# Tuning a nanobody against GMP synthase

The surface this nanobody covers on GMP synthase from Bacteroidota is built from strands, loops and helical segments, with aromatic and aliphatic side chains lying among charged ones. Every structure and binding effect described here is computed, and none is measured.

Target sequence: MSEKKHFRVAVLDMNKGHENQGIRSISEILKEFEEVYGVELQVATFEVRLNGELPDLSFDAYISSGGPGSPFDGLGMDWEQQFFQFIDKLVTYNKNNNNKKHLFLICHSFQLACRKFEVAKVIPRYSNAFGVFPVYLSEGGKLISLFMGLENPFYALDSRDWQVIDPDANRLDELGAIILAYEKERAKVAFDRCIMAIQFSPEIVGTQFHPEADPIGLQNYFGHLETKDIIVATHSKEKYENVIDSLAKPDRILITQKTILPNFLKAALNL

Starting nanobody: EVQLVESGGGLVQAGGSLRLSCVASGITLSNDVNAWYRQPPGNERDWVATIYRDIAQYADSVKGRFTVSRDNAKNTLYLQMNSLEPEDTATYYCWDDKNKIWGQGTLVTVSS

This is the structural model for those sequences.
Amino acid sequence: MSEKKHFRVAVLDMNKGHENQGIRSISEILKEFEEVYGVELQVATFEVRLNGELPDLSFDAYISSGGPGSPFDGLGMDWEQQFFQFIDKLVTYNKNNNNKKHLFLICHSFQLACRKFEVAKVIPRYSNAFGVFPVYLSEGGKLISLFMGLENPFYALDSRDWQVIDPDANRLDELGAIILAYEKERAKVAFDRCIMAIQFSPEIVGTQFHPEADPIGLQNYFGHLETKDIIVATHSKEKYENVIDSLAKPDRILITQKTILPNFLKAALNL
Amino acid sequence: EVQLVESGGGLVQAGGSLRLSCVASGITLSNDVNAWYRQPPGNERDWVATIYRDIAQYADSVKGRFTVSRDNAKNTLYLQMNSLEPEDTATYYCWDDKNKIWGQGTLVTVSS
């Protein structure tokens, strides 16, 4: 009579059909989670941006991926409106039911959620950001299980032309939303600190960075000749080599990859 | 009455330039996210450019050719379009993110 617990997990794919390491990395995390917790996960993938596919509320946990392009590409389009409606339905369900449904929003999905909930401004950066960066927990971030097992700061992959800044304190308060993490504070910078994670509700959390990123996928990306040449020309060969070495260190992105999404799933599935 | 009104569209030959304007009334554009979009004939609306304060980003297809700017004193958003190509033919719309409104659009036709 000892049977594996069964759960259903929806992956919302925001990559528009483009090949990427994010979906692969999420799949590997889910497979490892099954083994560690002795559970069976039935995983379904939904092509949100490509096909307008959205899951219903029958799943136990939802993970929405990063994706290419501008966080404004979908403005006025049916797929984005349906994605926002899905989030509304999930919020309403959780208000009316004890068996909560949990959603994790990565990078592009996080920026869309910031626009939807109107908790902060989603704006362009002066320059592209990419690499492995320190992420600093807020006081609220130190109190939630999502980051349990990480140092403060911890390190994560961040790759973006856009940033989330200028939080709306009144709007955050109205929603009961909590800023969980920030980028490194920089003296003498005119802009507000970039927000790196938000809890939009107890069940809905998002990160600007890529908690799913692993060293193998990133070594392939940064090892591409054109990418290498650009970085070396812009900075130095030494900086390029330090970024590559940083990607391989277990105490950098690998510990983050082993921690954040598994902690989310553990909470979401009551394990 | 709150509205955005685009102007400056028209017919231009490939390689030419146009400057689009978007005048806001009933609202103030300053310090908010504003954007340009375009809708090619028979296609969906595509993002072109976004500005916030003095920071801008552009779609790859227009980088280096288009420049978005804003004159807060005139309450006007601009799109300077250089080196126009036939593929730039579209109705161009401005967007104000704070108030969640679109303009009516201005047609740009680039002939070969």
């Amino acid at each position: 009579m000892s049977e594996k617990k069964h759960f259903r997990v929806a992956v919302l794919d925001m990559n528009k059909g483009h090949e990427n390491q994010g979906i692969r990395s999420i799949s590997e995390i889910l497979k490892e989670f099954e083994e560690v917790y002795g559970v069976e996960l039935q995983v379904a993938t939904f092509e949100v941006r490509l096909n307008g596919e959205l899951p219903d509320l029958s799943f136990d946990a939802y993970i929405s991926s990063g994706g290419p392009g501008s966080p404004f590409d979908g403005l006025g389009m049916d797929w984005e409106q349906q994605f926002f409606q899905f989030i509304d339905k999930l919020v309403t369900y959780n208000k009316n039911n004890n068996n909560k449904k949990h959603l994790f929003l990565i990078c592009h999905s996080f920026q869309l959620a910031c626009r939807k909930f109107e908790v902060a401004k989603v704006i362009p950066r002066y320059s592209n950001a990419f690499g492995v960066f320190p992420v600093y927990l807020s006081e609220g971030g130190k109190l939630i299980s999502l980051f349990m097992g990480l140092e403060n700061p911890f390190y994560a992959l961040d790759s973006r032309d856009w940033q989330v800044i200028d939080p709306d304190a009144n709007r955050l308060d109205e929603l009961g939303a909590i800023i969980l993490a920030y980028e490194k504070e920089r003296a003498k910078v005119a802009f507000d600190r970039c927000i790196m994670a938000i809890q939009f509700s107890p069940e809905i959390v998002g990160t600007q960075f890529h908690p799913e990123a692993d060293p193998i996928g990133l070594q392939n990306y940064f090892g591409h000749l054109e990418t290498k040449d650009i970085i070396v020309a812009t900075h130095s060969k030494e900086k390029y080599e330090n970024v590559i070495d940083s990607l391989a260190k277990p105490d950098r992105i690998l510990i983050t990859q082993k921690t954040i999404l598994p902690n989310f799933l553990k909470a979401a599935l009551n394990l | 009455e709150v509205q955005l009104v685009e102007s400056g569209g028209g017919l231009v030959q490939a390689g030419g330039s146009l400057r689009l304007s978007c005048v806001a009334s009933g609202i103030t554009l300053s310090n908010d996210v504003n954007a340009w979009y375009r809708q090619p004939p028979g296609n969906e609306r595509d993002w072109v450019a976004t500005i916030y304060r003095d920071i801008a980003q552009y779609a790859d297809s227009v980088k280096g050719r288009f420049t978005v700017s804003r004159d807060n004193a005139k309450n006007t958003l601009y799109l300077q379009m250089n080196s126009l190509e036939p593929e730039d033919t579209a109705t161009y719309y401005c967007w104000d993110d704070k108030n969640k409104i679109w303009g009516q659009g201005t047609l740009v036709t680039v002939s070969s």

Residues are numbered sequentially along each chain, not by an antibody scheme. In the starting model, binder V33, Y37, W95 and W102 cover target F72 and L75, while binder W47, T50 and Q57 gather around target W162. The binder's CDR2 follows the target from I123 to Y126. Each mutant is compared with the parent sequence, meaning the best design so far.

## The three CDRs at the interface

The first mutant combines D32S, I55R and D97E. Binder D32 starts in a salt bridge with target K121, I55 rests on target P124, R125, Y126 and F191, and D97 grazes target F72. Applied to this binder, the trio is predicted to be beneficial for binding, and it is carried forward.

S32 has no stable contact, R55 lies along target I123 to Y126, and E97 forms a salt bridge with target R115, plausibly because glutamate reaches farther than aspartate. Binder Y52 and R53 lose their polar links to target D166. No single substitution can take the credit.

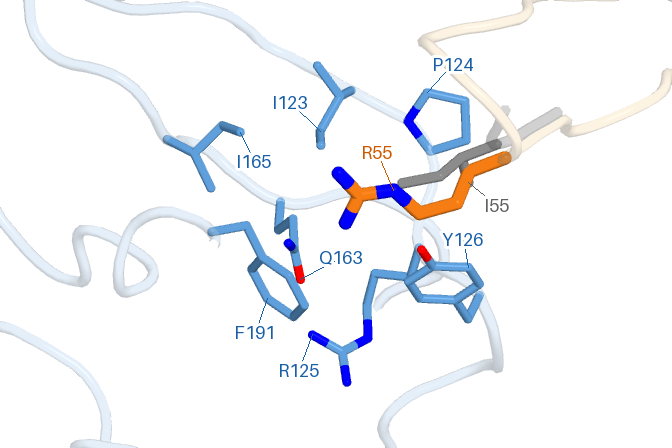
I55R beside target I123 to Y126 and F191, with the old side chain gray, the new one orange and target residues blue. Only one of the repeated predictions is pictured each time, with dashes for its possible hydrogen bonds; the text follows the consensus of the predictions, so the two can differ.

N34L replaces a CDR1 asparagine that has no lasting contact with the target. The thing to know about N34L is that it strengthens the modelled interaction, so it joins the parent sequence. L34 makes no lasting contact either, but neighbouring binder V33 now touches target K121. Leucine may therefore act indirectly, by adjusting how the loop sits.

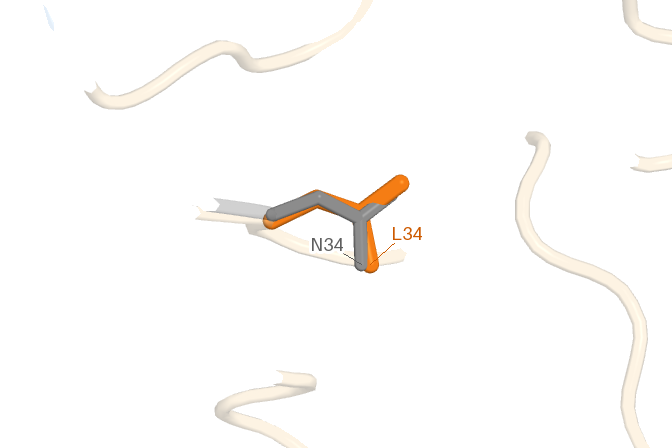
N34L, with no target residue near enough to draw.

## Charged positions in CDR2 and CDR3

R55K exchanges one positive side chain for another. In the current parent, binder R55 lies against target P124 and Y126 and forms a salt bridge with target D192. Here is the call for R55K: predicted binding is sharply down. The mutant has no reliable pose, so its contacts are unknown. Charge alone appears insufficient, perhaps because lysine lacks arginine's flat guanidinium group, which can both pack and donate several hydrogen bonds.

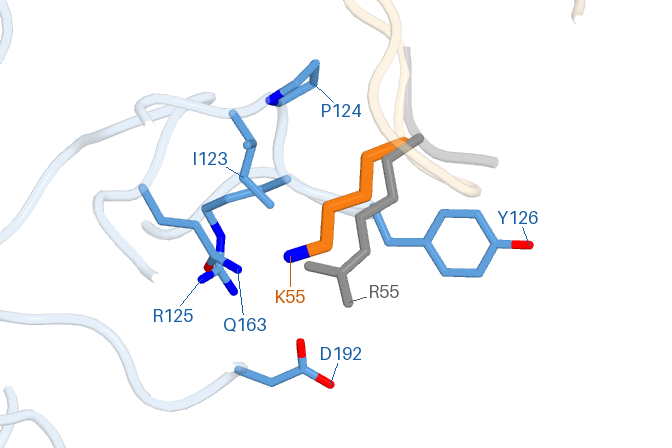
R55K overlaid on the parent's pose, near target P124, Y126 and D192.

R55N puts a short, neutral amide in place of the same arginine. The change seems to hurt badly in the prediction, and R55 stays. Again the complex cannot be placed with confidence, but asparagine presumably lacks both the reach and the charge to pair with target D192.

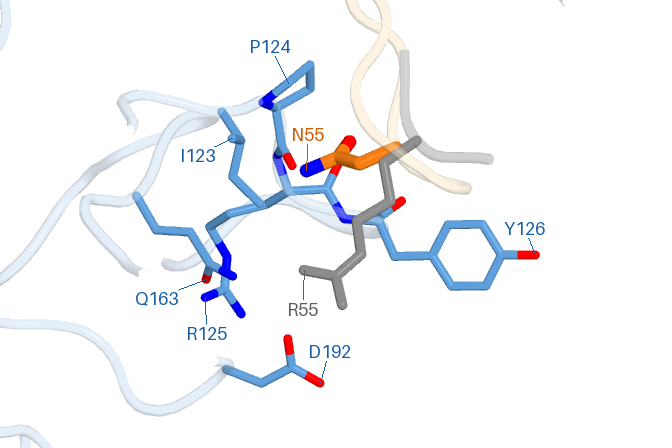
R55N overlaid on the parent's pose, near target P124, Y126 and D192.

K100E reverses the charge of a CDR3 lysine that leans on target E118. Modelled with the target, this mutant is seemingly a much weaker binder, and it is dropped. Its pose is uncertain, though repulsion between the two glutamates is a reasonable explanation.

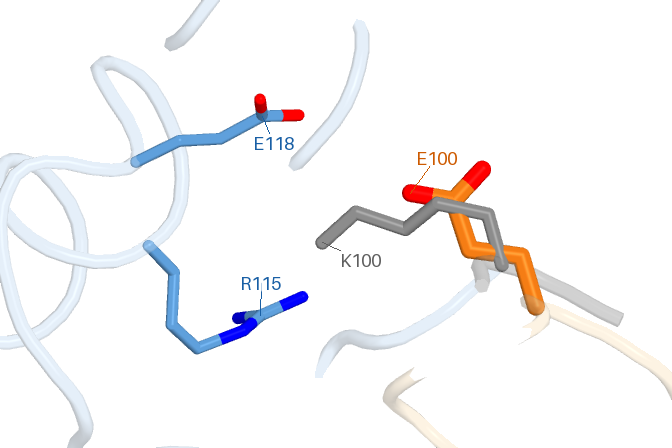
K100E with target R115 and E118.

## CDR2 along the target's strands

T50W enlarges a binder residue nestled among target F72, P124 and W162. The computed complex is likely far looser than with the parent sequence, which keeps T50. No dependable pose emerges. An indole ring probably needs more room than these target side chains leave.

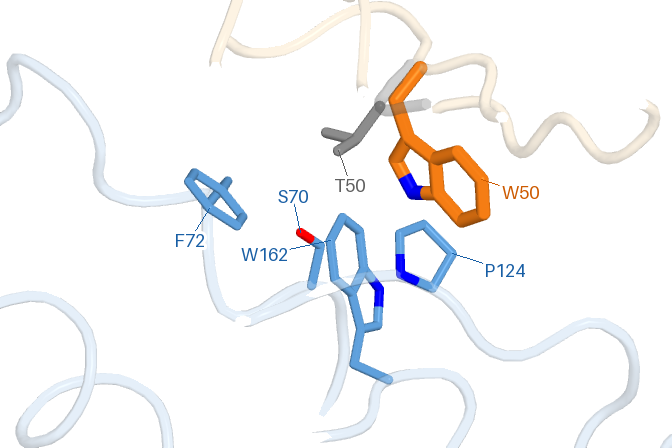
T50W among target S70, F72, P124 and W162.

The next mutant carries Y52K, R53I and R55K. Binder Y52 covers target K121 and I123, R53 only brushes target D192, and R55 pairs with that aspartate. Together, these substitutions are predicted to be highly detrimental, and none is kept. There is no trustworthy pose to inspect. A lysine near target K121 could be repelled, but R55K is already very costly alone, so the roles of the other two are unclear.

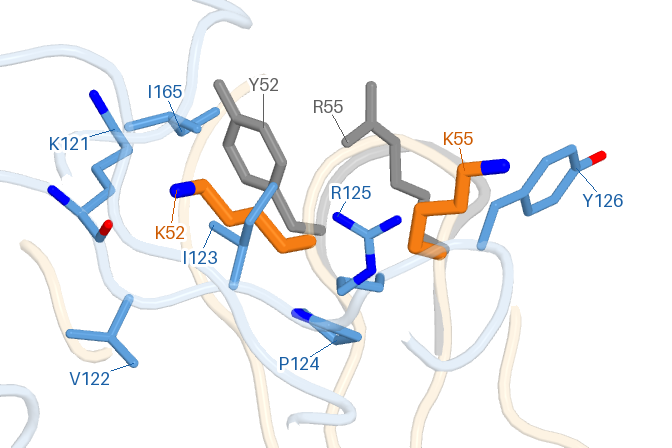
R55K and Y52K overlaid on the parent's pose, along target K121 to Y126.

R53T changes only the arginine that brushes target D192. What matters about R53T is that it greatly weakens the predicted interaction, so R53 remains. T53 finds no steady partner. Losing so faint a contact hardly explains the result, although longer-range attraction to the aspartate may contribute.

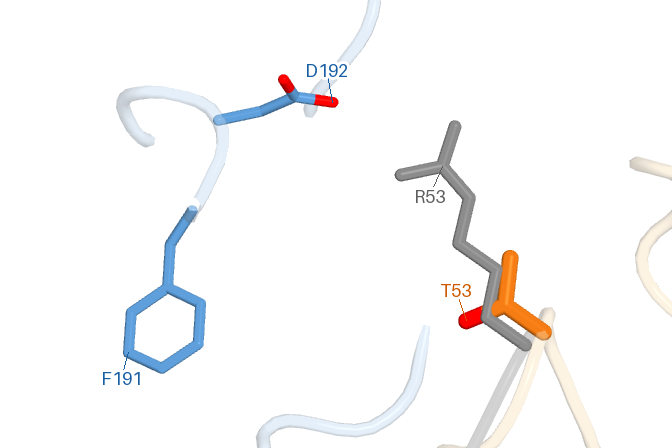
R53T with target F191 and D192.

## The rim near target K121 and the patches around W162 and F72

N31F puts an aromatic ring in CDR1, where the asparagine just reaches target K121. The computed call is that binding is far down, and the mutant is set aside. F31 touches that lysine just as lightly, so the contacts do not explain the loss. One possibility is that the hydrophobic ring is left exposed.

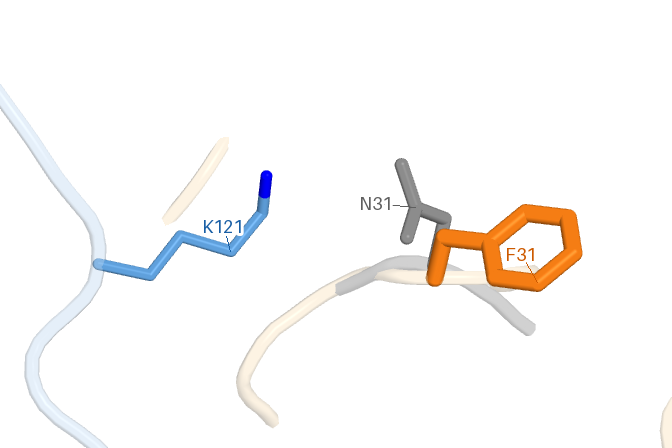
N31F beside target K121.

Q57T shortens a CDR2 glutamine that sits against target P124, D161 and W162 and hydrogen-bonds to the D161 backbone. In the model, this change seems to hurt a great deal, so Q57 is retained. The mutant's placement is unreliable, but threonine is probably too short to make the same bond.

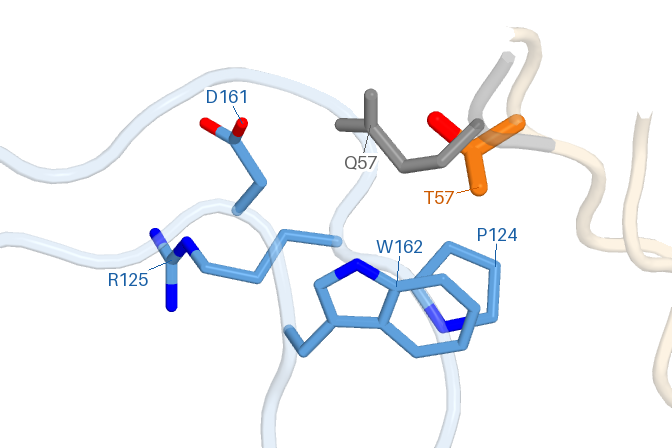
Q57T with target P124, R125, D161 and W162.

Y52L, R53M and E97W come together. Binder Y52 contacts target K121 and I123, R53 skims target D192, and E97 touches target F72 while pairing with target R115. This mutant is seemingly a far weaker binder when modelled, and the parent stands. No pose is convincing. Tryptophan cannot replace the salt bridge, but its share of the loss cannot be separated from the rest.

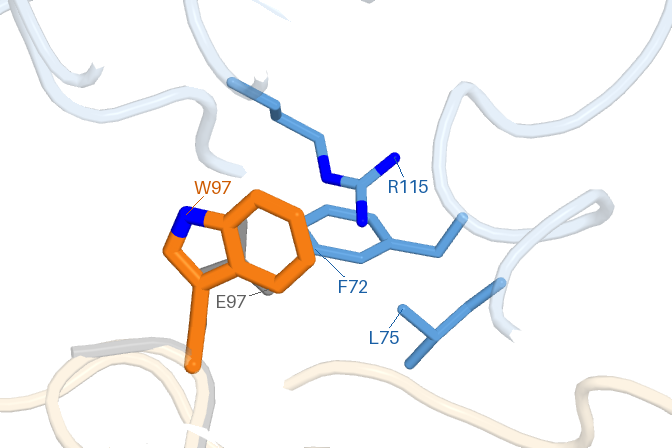
E97W overlaid on the parent's pose, near target F72, L75 and R115.

N31D gives a negative charge to the binder position that grazes target K121, with little change in size. The predicted complex is likely tighter than with the parent sequence, and N31D is carried forward.

D31 lies close to target D166, a like-charge pairing that does not explain a gain. In the new parent, however, binder R53 joins R55 in forming a salt bridge with target D192. A small shift in pose, or general attraction toward target K121, might be responsible.

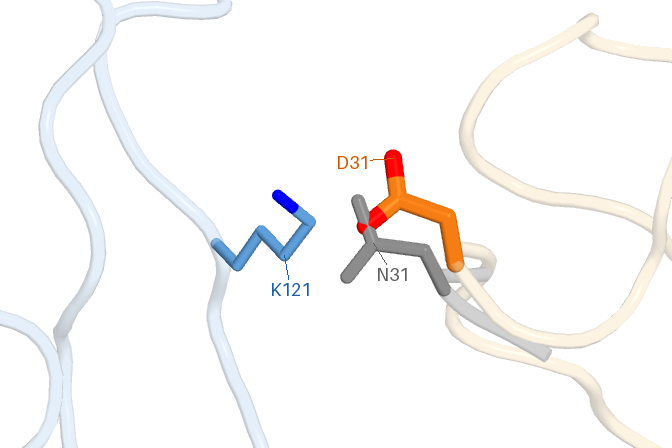
N31D beside target K121.

## The face from target D192 to F72

R53F, R55W and Q57L make CDR2 more hydrophobic. They replace both arginines paired with target D192 and the glutamine bonded to the backbone of target D161. Applied to this binder, the set is predicted to be severely detrimental, and it is discarded. The pose is unresolved, and either lost polar bonds or added bulk could be the cause.

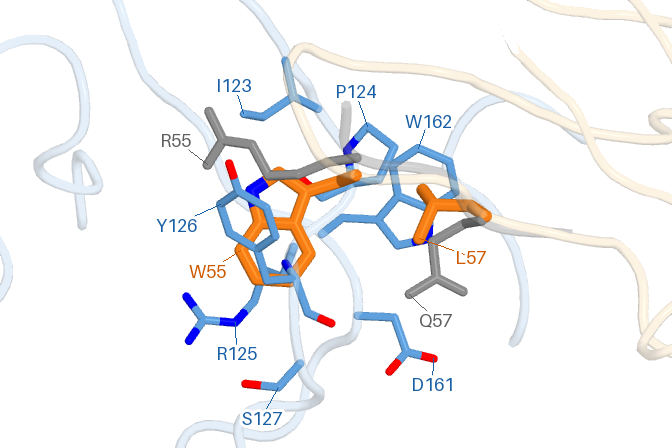
R55W and Q57L overlaid on the parent's pose, near target P124, Y126, D161 and W162.

R53M, R55V and Q57V replace the same partners of target D192 and D161 with smaller hydrophobic residues. The thing to know is that they weaken the computed interaction substantially, leaving the parent unchanged.

M53 meets target F191, V55 covers target P124 to Y126 and F191, and V57 still touches target P124, D161 and W162. Both salt bridges and the backbone hydrogen bond are gone, and binder T50 loses target F72. This suggests that packing alone cannot replace the polar bonds, though no one substitution is isolated.

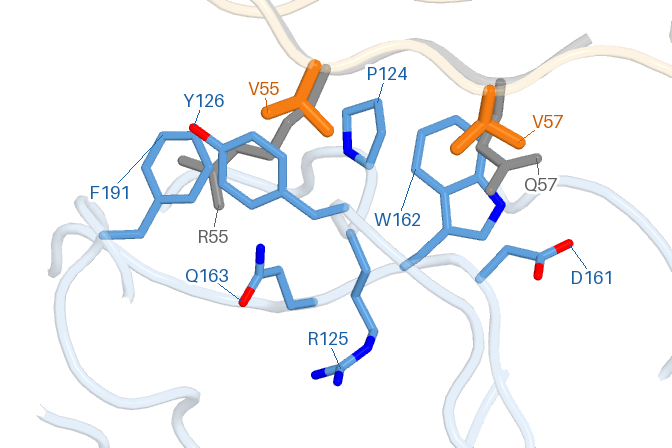
R55V and Q57V with target P124 to Y126, D161, W162 and F191.

V33L lengthens a CDR1 side chain that touches target F72 and K121. The predicted call is that binding is steeply down, so V33 stays. L33 keeps target F72 but trades K121 for I123. Binder W95 gains target F72, and binder K100 forms a salt bridge with target E118. Meanwhile binder T50, Q57 and D31 part from target F72, D161 and D166, respectively. The larger side chain may push the interface into a poorer overall fit, despite the new contacts.

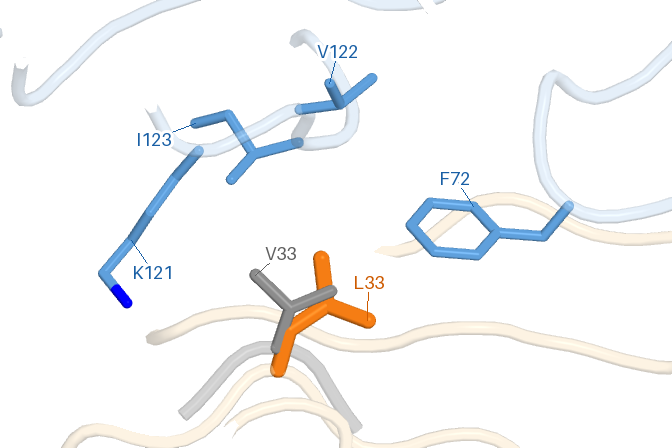
V33L with target F72, K121, V122 and I123.

## What this surface asks of a binder

The best design carries N31D, D32S, N34L, I55R and D97E. It is predicted to bind far better than the starting nanobody, and its interface is modelled with confidence.

Final sequence: EVQLVESGGGLVQAGGSLRLSCVASGITLSDSVLAWYRQPPGNERDWVATIYRDRAQYADSVKGRFTVSRDNAKNTLYLQMNSLEPEDTATYYCWDEKNKIWGQGTLVTVSS

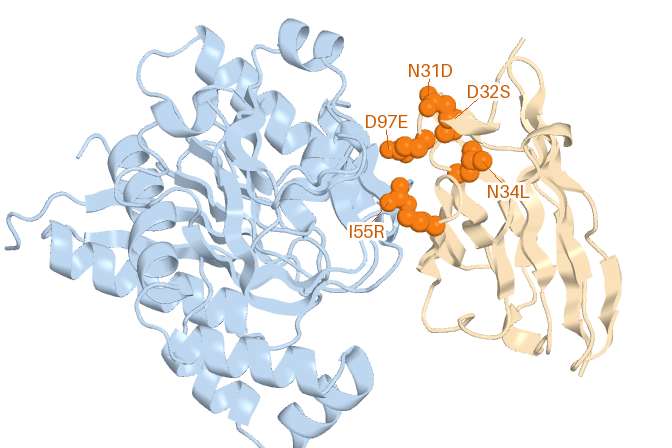
The whole final complex, with the target pale blue, the binder pale orange and side chains that differ from the start as orange spheres.

The predictions favor a hydrophobic centre in which binder Y37, W47, W95 and W102 cover target F72, L75 and W162, although no mutant tests those aromatics. Beside them, binder positions 33 and 50 appear to need compact side chains such as valine and threonine.

Around that centre, the models favor long polar side chains: binder R53 and R55 facing target D192, binder Q57 reaching the backbone of target D161, and binder K100 beside target E118. Binder E97 pairs with target R115, though its benefit is seen only as part of a group. In CDR1, aspartate at 31 and leucine at 34 each improve predicted binding, possibly indirectly.

The predictions argue against extra bulk at binder positions 31, 33 and 50, a negative charge at 100, and trading the polar residues of CDR2 for hydrophobic ones. Even substitutions as conservative as R55K and V33L carry a large predicted cost on this surface.